# A nanobody against a Streptomyces phosphopantetheine-binding protein

The binder covers a largely helical face of a phosphopantetheine-binding protein from Streptomyces. A patch of leucines lies beside glutamates on this surface, and the surrounding loops offer aromatic rings, further charges and exposed backbone.

Target sequence: MNAIQDRVTTILTSKFGVKPEELQGDVVLADLRFDSLALLELALTFSEEFDIFVAHDELSIDHTVIDTVSLVEAKGVSA

Starting nanobody (VHH) sequence: QVQLVESGGGLVQAGGSLRLSCAASGRKSHIQFVGWFRQAPGKEREFVAVVDEQKPRTDYAHSVKGRFTISRDNAKNTVYLQMNSLKPEDTAVYYCAVSDDEQEEDMHHYWGQGTQVTVSS

Backbone model:
Amino acid sequence: MNAIQDRVTTILTSKFGVKPEELQGDVVLADLRFDSLALLELALTFSEEFDIFVAHDELSIDHTVIDTVSLVEAKGVSA
Amino acid sequence: QVQLVESGGGLVQAGGSLRLSCAASGRKSHIQFVGWFRQAPGKEREFVAVVDEQKPRTDYAHSVKGRFTISRDNAKNTVYLQMNSLKPEDTAVYYCAVSDDEQEEDMHHYWGQGTQVTVSS
């Protein structure tokens, strides 16, 4: 598990009510009960935590948690 | 506890304009963002626009880009949504929402009561 993945999972468990057992496998945000407000909150939280810009439509409830880590990495955040 | 009061909704003909206001009050002042969402009958609530309180950035749903403008007046603690070139498909109840993340492990969000916007053809 890389440092970005650790930080993303910490955000999910500490701020979004996700339990660690829910983070097994290729879980999608829809299965973590994300709605449109939670997606926006996550995008803005990523933007602040990683000092990047994540637009409202760059995250989807169909994305896996791993997809969100890849999004952060693609924005130029290094481990 | 943050209280949000929307105003400015109403009935307007297609092509017309409305300006919505979202006035915030309460004990918390460290707000992550202020956003507008809308819900048409029988549909899920959808994102419309957001202004980031941490950085001077805005973002918009594709369906409203170029027609709607979000702005804020920090002296009045109020966020506006200027809606131009209105279409019947913009008919919905519009809600403002704020998210507060100043408490590190405590994310809260607050919704207003909503204001009805009806666009007739």
């Amino acid at each position: 598990m890389n440092a970005i993945q650790d930080r993303v999972t910490t955000i999910l468990t500490s701020k979004f009510g996700v339990k660690p057992e829910e983070l097994q496998g290729d879980v999608v945000l829809a299965d973590l009960r994300f709605d449109s407000l939670a997606l926006l909150e996550l995008a803005l939280t990523f933007s602040e935590e990683f000092d990047i810009f994540v637009a409202h439509d760059e995250l989807s409830i169909d994305h896996t948690v791993i997809d969100t880590v890849s999004l952060v990495e693609a924005k130029g955040v290094s481990a | 506890q943050v209280q949000l009061v929307e105003s400015g909704g109403g009935l307007v003909q297609a092509g017309g304009s409305l300006r919505l206001s979202c006035a915030a009050s309460g004990r918390k002042s460290h707000i992550q963002f202020v956003g507008w969402f809308r819900q048409a009958p029988g549909k899920e609530r959808e994102f419309v626009a957001v202004v980031d309180e941490q950085k001077p950035r805005t973002d918009y749903a594709h369906s409203v880009k170029g027609r709607f403008t979000i702005s804020r007046d920090n002296a009045k603690n109020t966020v506006y949504l200027q809606m131009n070139s209105l279409k019947p498909e913009d008919t919905a109840v519009y809600y403002c929402a704020v998210s507060d993340d100043e408490q590190e492990e405590d994310m809260h969000h607050y919704w207003g009561q909503g204001t009805q916007v009806t666009v007739s053809s």

Residues are numbered sequentially along each chain, without an antibody numbering scheme. At the start, binder F33, F37, F47, V50 and W111 together cover target L37, L40 and L44. CDR2 reaches toward target E48, D51, F53 and H56, while CDR3 meets target K15 and E41.

All structures and binding effects described here come from computation, not from measurement. Each mutant is built on, and compared with, the best design so far, called the working design.

## 1. F33Q+D101G

F33Q+D101G underperforms the starting design by a wide margin in silico. The original F33, in CDR1, rests against target L37, L40, E41 and L44, while D101 in CDR3 sits near the like charge of target E48. The mutant cannot be placed reliably on the target. Trading an aromatic ring for a polar amide over the leucines is a plausible cause, but the two substitutions are not separated.

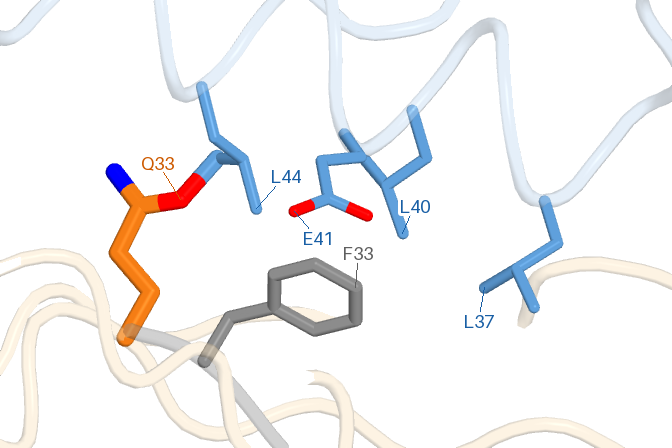
F33Q beside target L37, L40, E41 and L44, with the old side chain gray, the new one orange and target residues blue. In every panel, a dashed line is a polar contact in that particular model; a bond that most other predictions lack is treated as absent in the text.

## 2. F33L+R57H

With F33L+R57H, the nanobody is less likely to bind, by the model. Leucine at 33 still reaches target E41 and L44 but lets go of L37 and L40. In CDR2, histidine at 57 keeps the contact with target F53 and adds L44, while losing arginine's hydrogen bond to the target I52 backbone. Thinner coverage of the leucine patch may be the cost, though either change could contribute.

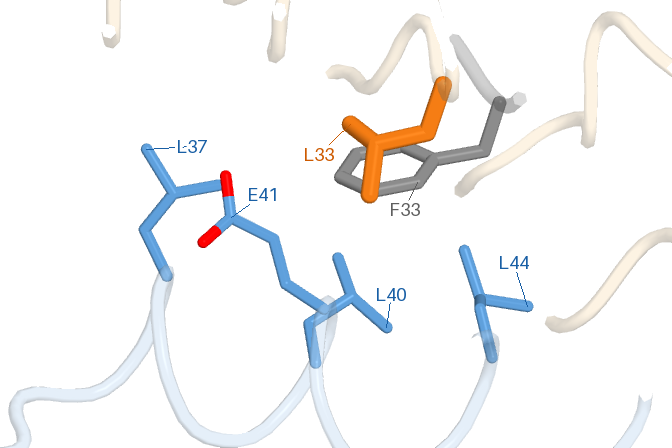
F33L with target L37, L40, E41 and L44.

## 3. D52G

D52G performs about the same in silico, and the starting sequence remains the working design. This CDR2 aspartate only grazes target L44, and glycine only grazes target E48. Nearby, hydrogen bonds form from the binder E53 backbone to target E48 and from binder R57 to the target S47 backbone. Meanwhile R57 leaves target F53, and binder Q32 loses its bond to target T45. The gains and losses appear to cancel.

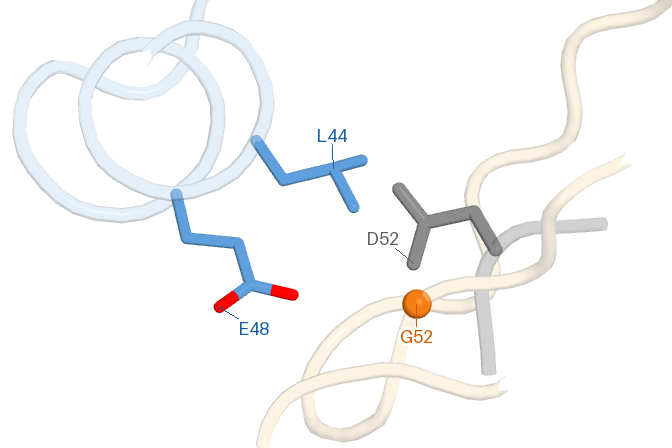
D52G with target L44 and E48.

## 4. M107D

M107D outperforms the working design in silico and is carried forward. The CDR3 methionine lies against target K15, F16 and E41, whereas the aspartate makes no lasting contact with the target. Elsewhere, binder A97 settles against target L37, and binder S99 loses its packing with target E41 but keeps its hydrogen bond. These contacts do not explain the improvement.

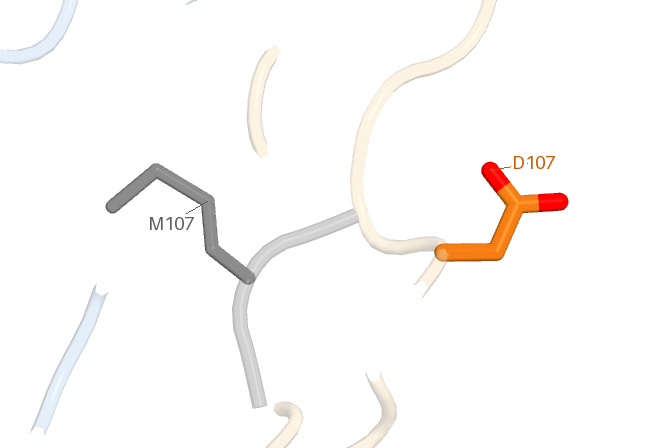
M107D, with the old binder laid onto the new pose and no target residue near enough to draw.

## 5. D52W+D59R

The CDR2 pair D52W+D59R makes binding far less likely, by the model. Tryptophan keeps position 52 against target L44 and removes a negative charge near target E48. D59 lies against target H56 and hydrogen-bonds to its side chain and backbone. Arginine gives this up, instead touching target L44 and F53 and bonding to S47 and the V54 backbone. Binder K55 also switches its salt bridge from target D51 to E48. This mutant alone cannot show which substitution does the damage.

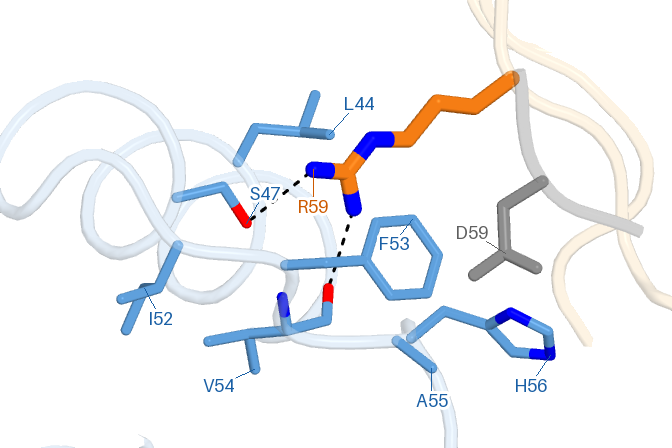
D59R with nearby target residues, including L44, S47, F53, V54 and H56.

## 6. K55R+S99I

K55R+S99I underperforms in silico. Arginine at CDR2 position 55 preserves the salt bridge with target D51 but loses lysine's contact with target E48. In CDR3, isoleucine presses against target L37 and E41, replacing serine's hydrogen bond to E41. Putting hydrocarbon where a carboxylate had a polar partner may be costly, although the effect of K55R is mixed in.

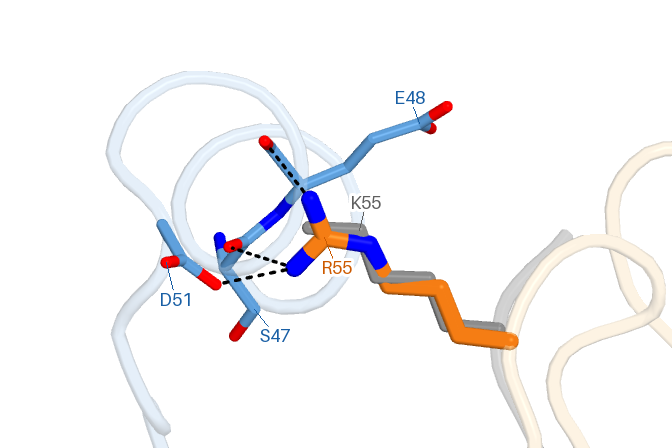
K55R with target S47, E48 and D51.

## 7. D59R

On its own, D59R leaves the nanobody far less likely to bind, by the model. The aspartate it replaces is hydrogen-bonded to target H56, and no dependable bound arrangement emerges for the mutant. This substitution from mutant 5 is therefore enough for a large setback. A short hydrogen-bond acceptor probably suits the target's H56 loop in a way that a long, positively charged donor cannot.

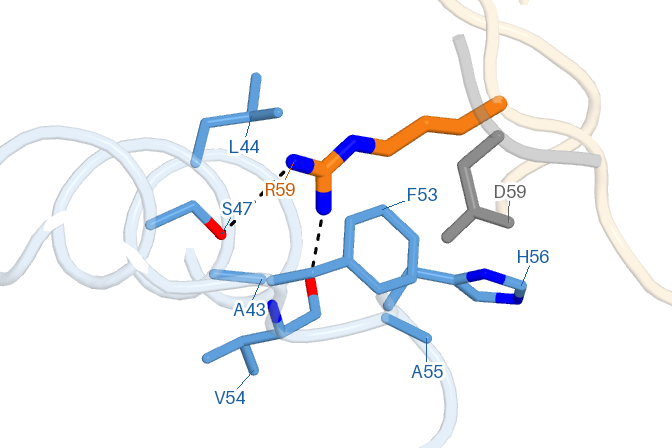
D59R among target A43, L44, S47, F53, V54, A55 and H56.

## 8. D52W

D52W, the other half of mutant 5, falls far behind the working design in silico. The indole contacts target L44 and E48, and aspartate's charge repulsion with E48 is gone. However, binder Q32, Q54 and H62 lose their respective contacts with target T45, E48 and D57. Since glycine is tolerated at 52, the trouble is more likely added bulk than the missing carboxylate.

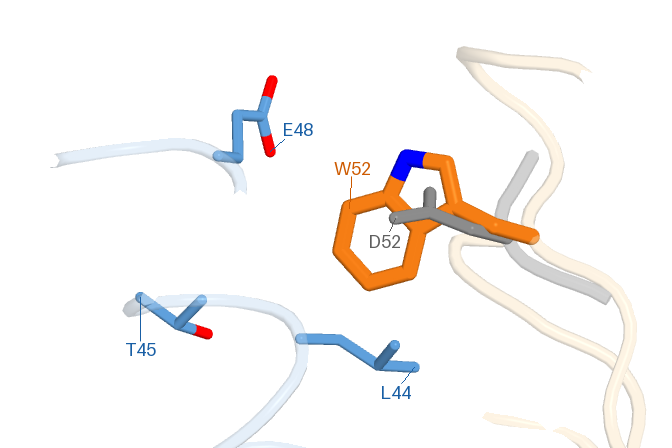
D52W with target L44, T45 and E48.

## 9. Q32R+A97D

Q32R+A97D is much less likely to bind, by the model. In the working design, Q32 of CDR1 hydrogen-bonds to target K15 and T45, and A97 at the base of CDR3 touches target L37. The mutant's placement is too uncertain to assign contacts. Arginine could be repelled by target K15, and aspartate would put a charge against a leucine, so either might be responsible.

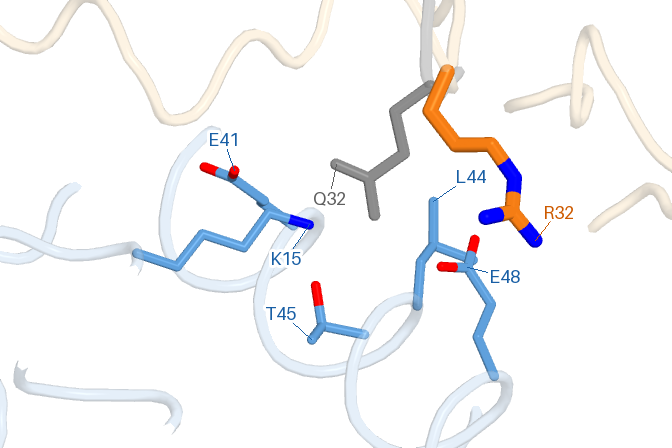
Q32R, laid onto the earlier design's pose, with target K15, E41, L44, T45 and E48.

## 10. R57I+H108E

R57I+H108E is more likely to bind, by the model, and both substitutions join M107D in the working design. Isoleucine keeps position 57 against target F53, offering the ring a compact nonpolar partner. In CDR3, H108 touches and hydrogen-bonds to target E41, while its glutamate replacement has no persistent target partner. Binder Q32 and D52 gain packing with target E48, and binder S99 regains it with target E41. The benefit cannot be assigned to either substitution alone.

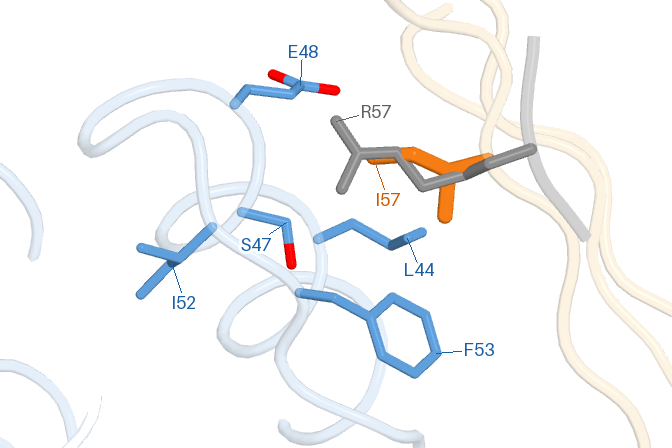
R57I with target L44, S47, E48, I52 and F53.

## 11. Q32E

Q32E underperforms sharply in silico. Glutamine here hydrogen-bonds to target T45 and E48. Glutamate trades those bonds for a salt bridge with target K15 and sits close to the negative charge of target E41, while binder D101 loses its own salt bridge to that lysine. The two side chains are nearly the same shape, which suggests that this acidic stretch favors a neutral amide able to donate hydrogen bonds.

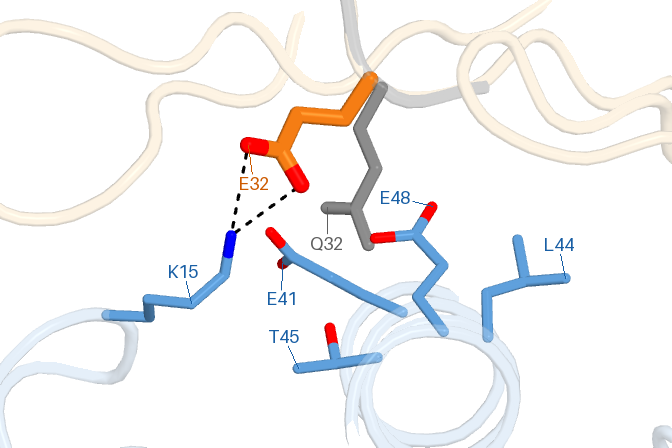
Q32E with target K15, E41, L44, T45 and E48.

## 12. F33I+D106E

For F33I+D106E, the modelled likelihood of binding drops steeply. Isoleucine at 33 retains target L40, E41 and L44 but no longer reaches L37, and neighboring binder Q32 loses its hold on target E48. At CDR3 position 106, glutamate touches target G17 and bonds to its backbone just as aspartate does. Suspicion thus falls on the loss of phenylalanine, as in mutants 1 and 2, though position 33 is not changed alone in any of them.

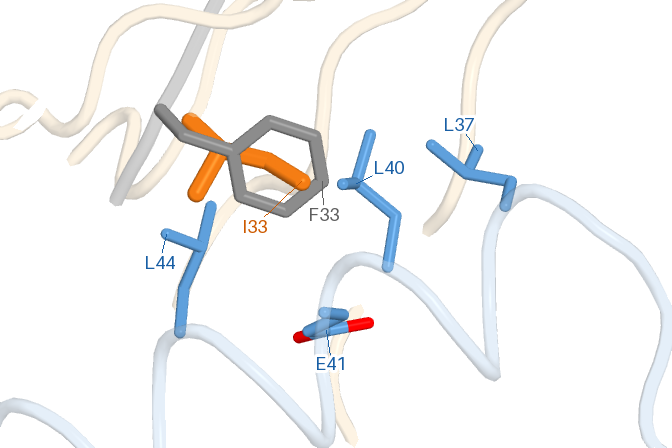
F33I with target L37, L40, E41 and L44.

## 13. D107G

D107G makes binding less likely, by the model. In the current working design, D107 is well engaged: it forms a salt bridge and a backbone-to-backbone hydrogen bond with target K15, and lies against target E41 despite their like charges. Glycine merely brushes these residues, and binder D106 loses its bond to the target G17 backbone. Losing the charge pair and making the loop more flexible could both contribute.

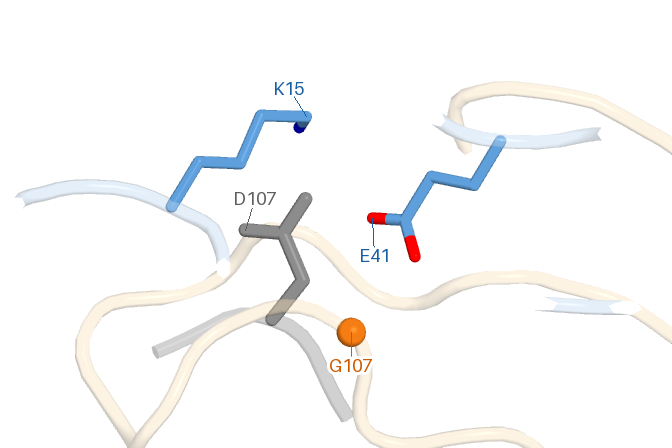
D107G with target K15 and E41.

## 14. E105G

E105G leaves performance essentially unchanged in silico and is not kept. Glutamate and glycine alike make only glancing contact with target S14, and no other contacts change. This CDR3 side chain seems to add little to the interface, unlike the aspartate two positions along.

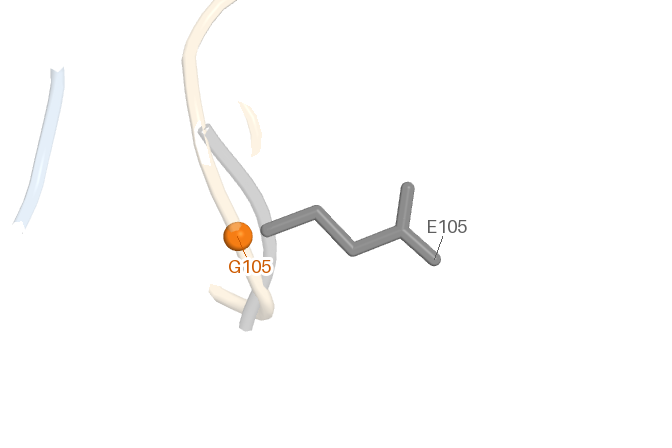
E105G, with no target residue close enough to draw.

## 15. D106R

D106R outperforms the working design in silico and becomes part of it. Arginine stays against target G17 but lacks aspartate's hydrogen bond there, and it approaches the like charge of target R33. Binder H62 also loses its bond to target D57. In return, the backbone of binder E105 bonds to the backbones of target S14 and G17, and binder Q32 gains a bond to target K15. The advantage may come from better seating of CDR3, since arginine's own contacts look no more favorable.

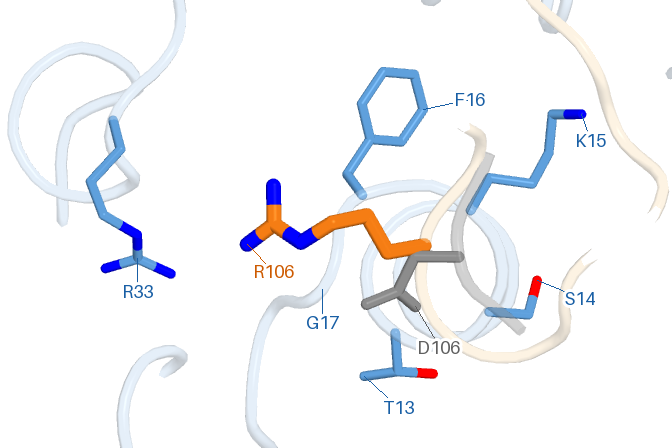
D106R with target T13, S14, K15, F16, G17 and R33.

## 16. T58L+D59Y

T58L+D59Y is less likely to bind, by the model. In CDR2, T58 only skims target F53, and leucine finds no stable contact. Tyrosine at 59 leans on target L44, giving up aspartate's contacts with target F53 and H56. The nanobody shifts: its framework E44 now bonds to target S60 and the I61 backbone, while its Q32 loses the bonds to target K15, T45 and E48. Loss of the anchor at 59 is a reasonable explanation, but T58L may share the blame.

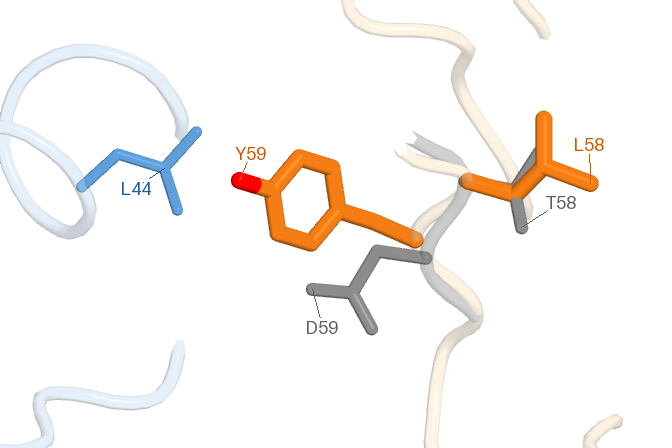
T58L+D59Y with target L44, the old binder laid onto the new pose.

## 17. D101E

D101E comes out roughly level in silico, so the working design stands. Aspartate is at the edge of contact with target K15. The longer glutamate forms a salt bridge with it but also comes near the negative charge of target E48. Binder H62 regains its bond to target D57, and binder E105 loses its backbone bond to target S14. The added attraction seems to be offset by these costs.

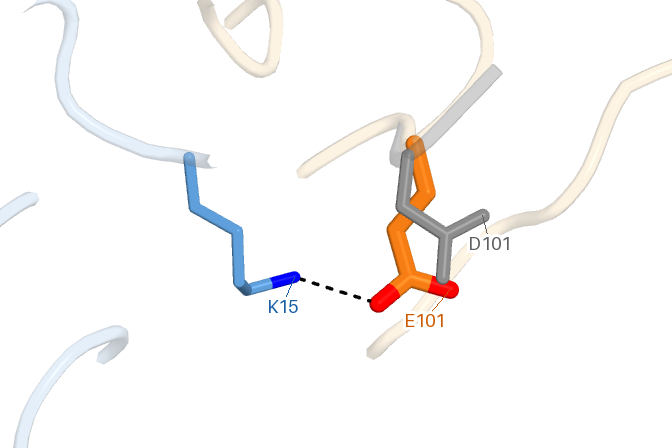
D101E with target K15.

## 18. D59R+D107S

Combining D59R+D107S gives a mutant that underperforms in silico. As in mutant 5, arginine at 59 abandons target H56 and engages L44, S47, F53 and the V54 backbone. Serine at 107 keeps the backbone bond to target K15 and hydrogen-bonds to target E41, but cannot form the salt bridge. Binder Q32 turns from target T45 and E48 toward E41. Given mutant 7, D59R probably contributes, while the effect of serine is unresolved.

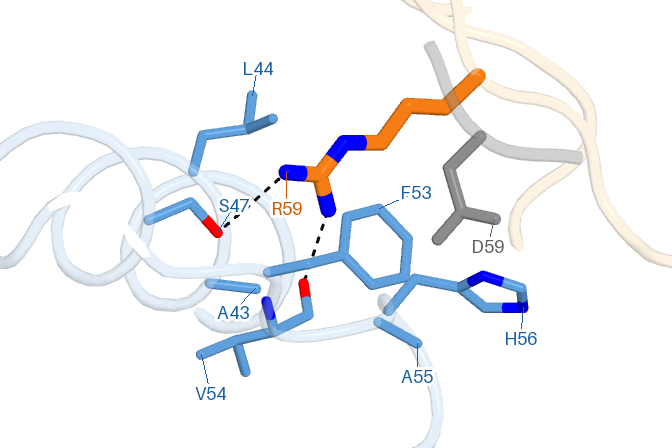
D59R with target A43, L44, S47 and F53 through H56.

## 19. S99I

S99I alone is far less likely to bind, by the model. Isoleucine adds contact with target L37 and remains against target E41, but the serine hydroxyl's bond to that glutamate is lost. Binder Q32 also loses its bond to target T45, and binder Q32 and Q54 lose packing with target E48. In agreement with mutant 6, the site appears to favor a small polar side chain over a larger hydrophobic one.

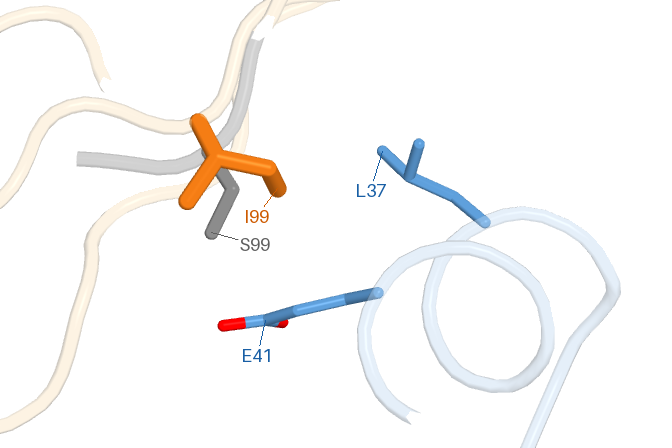
S99I with target L37 and E41.

## The final design

The best design overall is mutant 15, which carries R57I+D106R+M107D+H108E. By the model, it is far more likely to bind than the starting nanobody, and its interface is predicted with confidence.

Final sequence: QVQLVESGGGLVQAGGSLRLSCAASGRKSHIQFVGWFRQAPGKEREFVAVVDEQKPITDYAHSVKGRFTISRDNAKNTVYLQMNSLKPEDTAVYYCAVSDDEQEERDEHYWGQGTQVTVSS

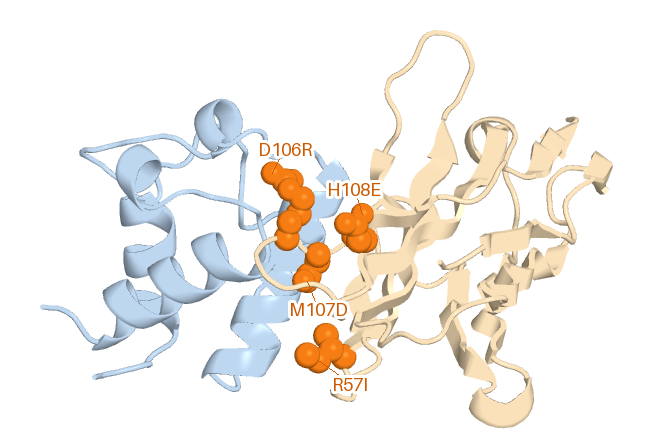
The final complex, with the target pale blue, the binder pale orange and side chains that differ from the start as orange spheres.

## What this target wants from a binder

The predictions favor a hydrophobic cover over target L37, L40 and L44. Binder F33 spans this patch, supported by F37, F47, V50, A97 and W111, while I57 meets target F53 nearby. Every mutant lacking F33 underperforms, although each carries a second substitution.

Around that core, they favor closely fitted polar groups on the binder: a neutral amide at 32 for target K15, T45 and E48, aspartate at 59 for target H56, and a small hydroxyl at 99 for target E41. CDR3 does best with arginine at 106 and aspartate at 107, its backbone bonded to target S14, K15 and G17. There is some freedom at binder positions 52 and 105, which tolerate glycine, and at 101, which tolerates glutamate.

The binder changes to avoid, by the model, are a bulky ring at 52, a negative charge at 32, a branched hydrophobic residue at 99 and large replacements at 59. New contacts made by such side chains do not appear to repay the hydrogen bonds they displace.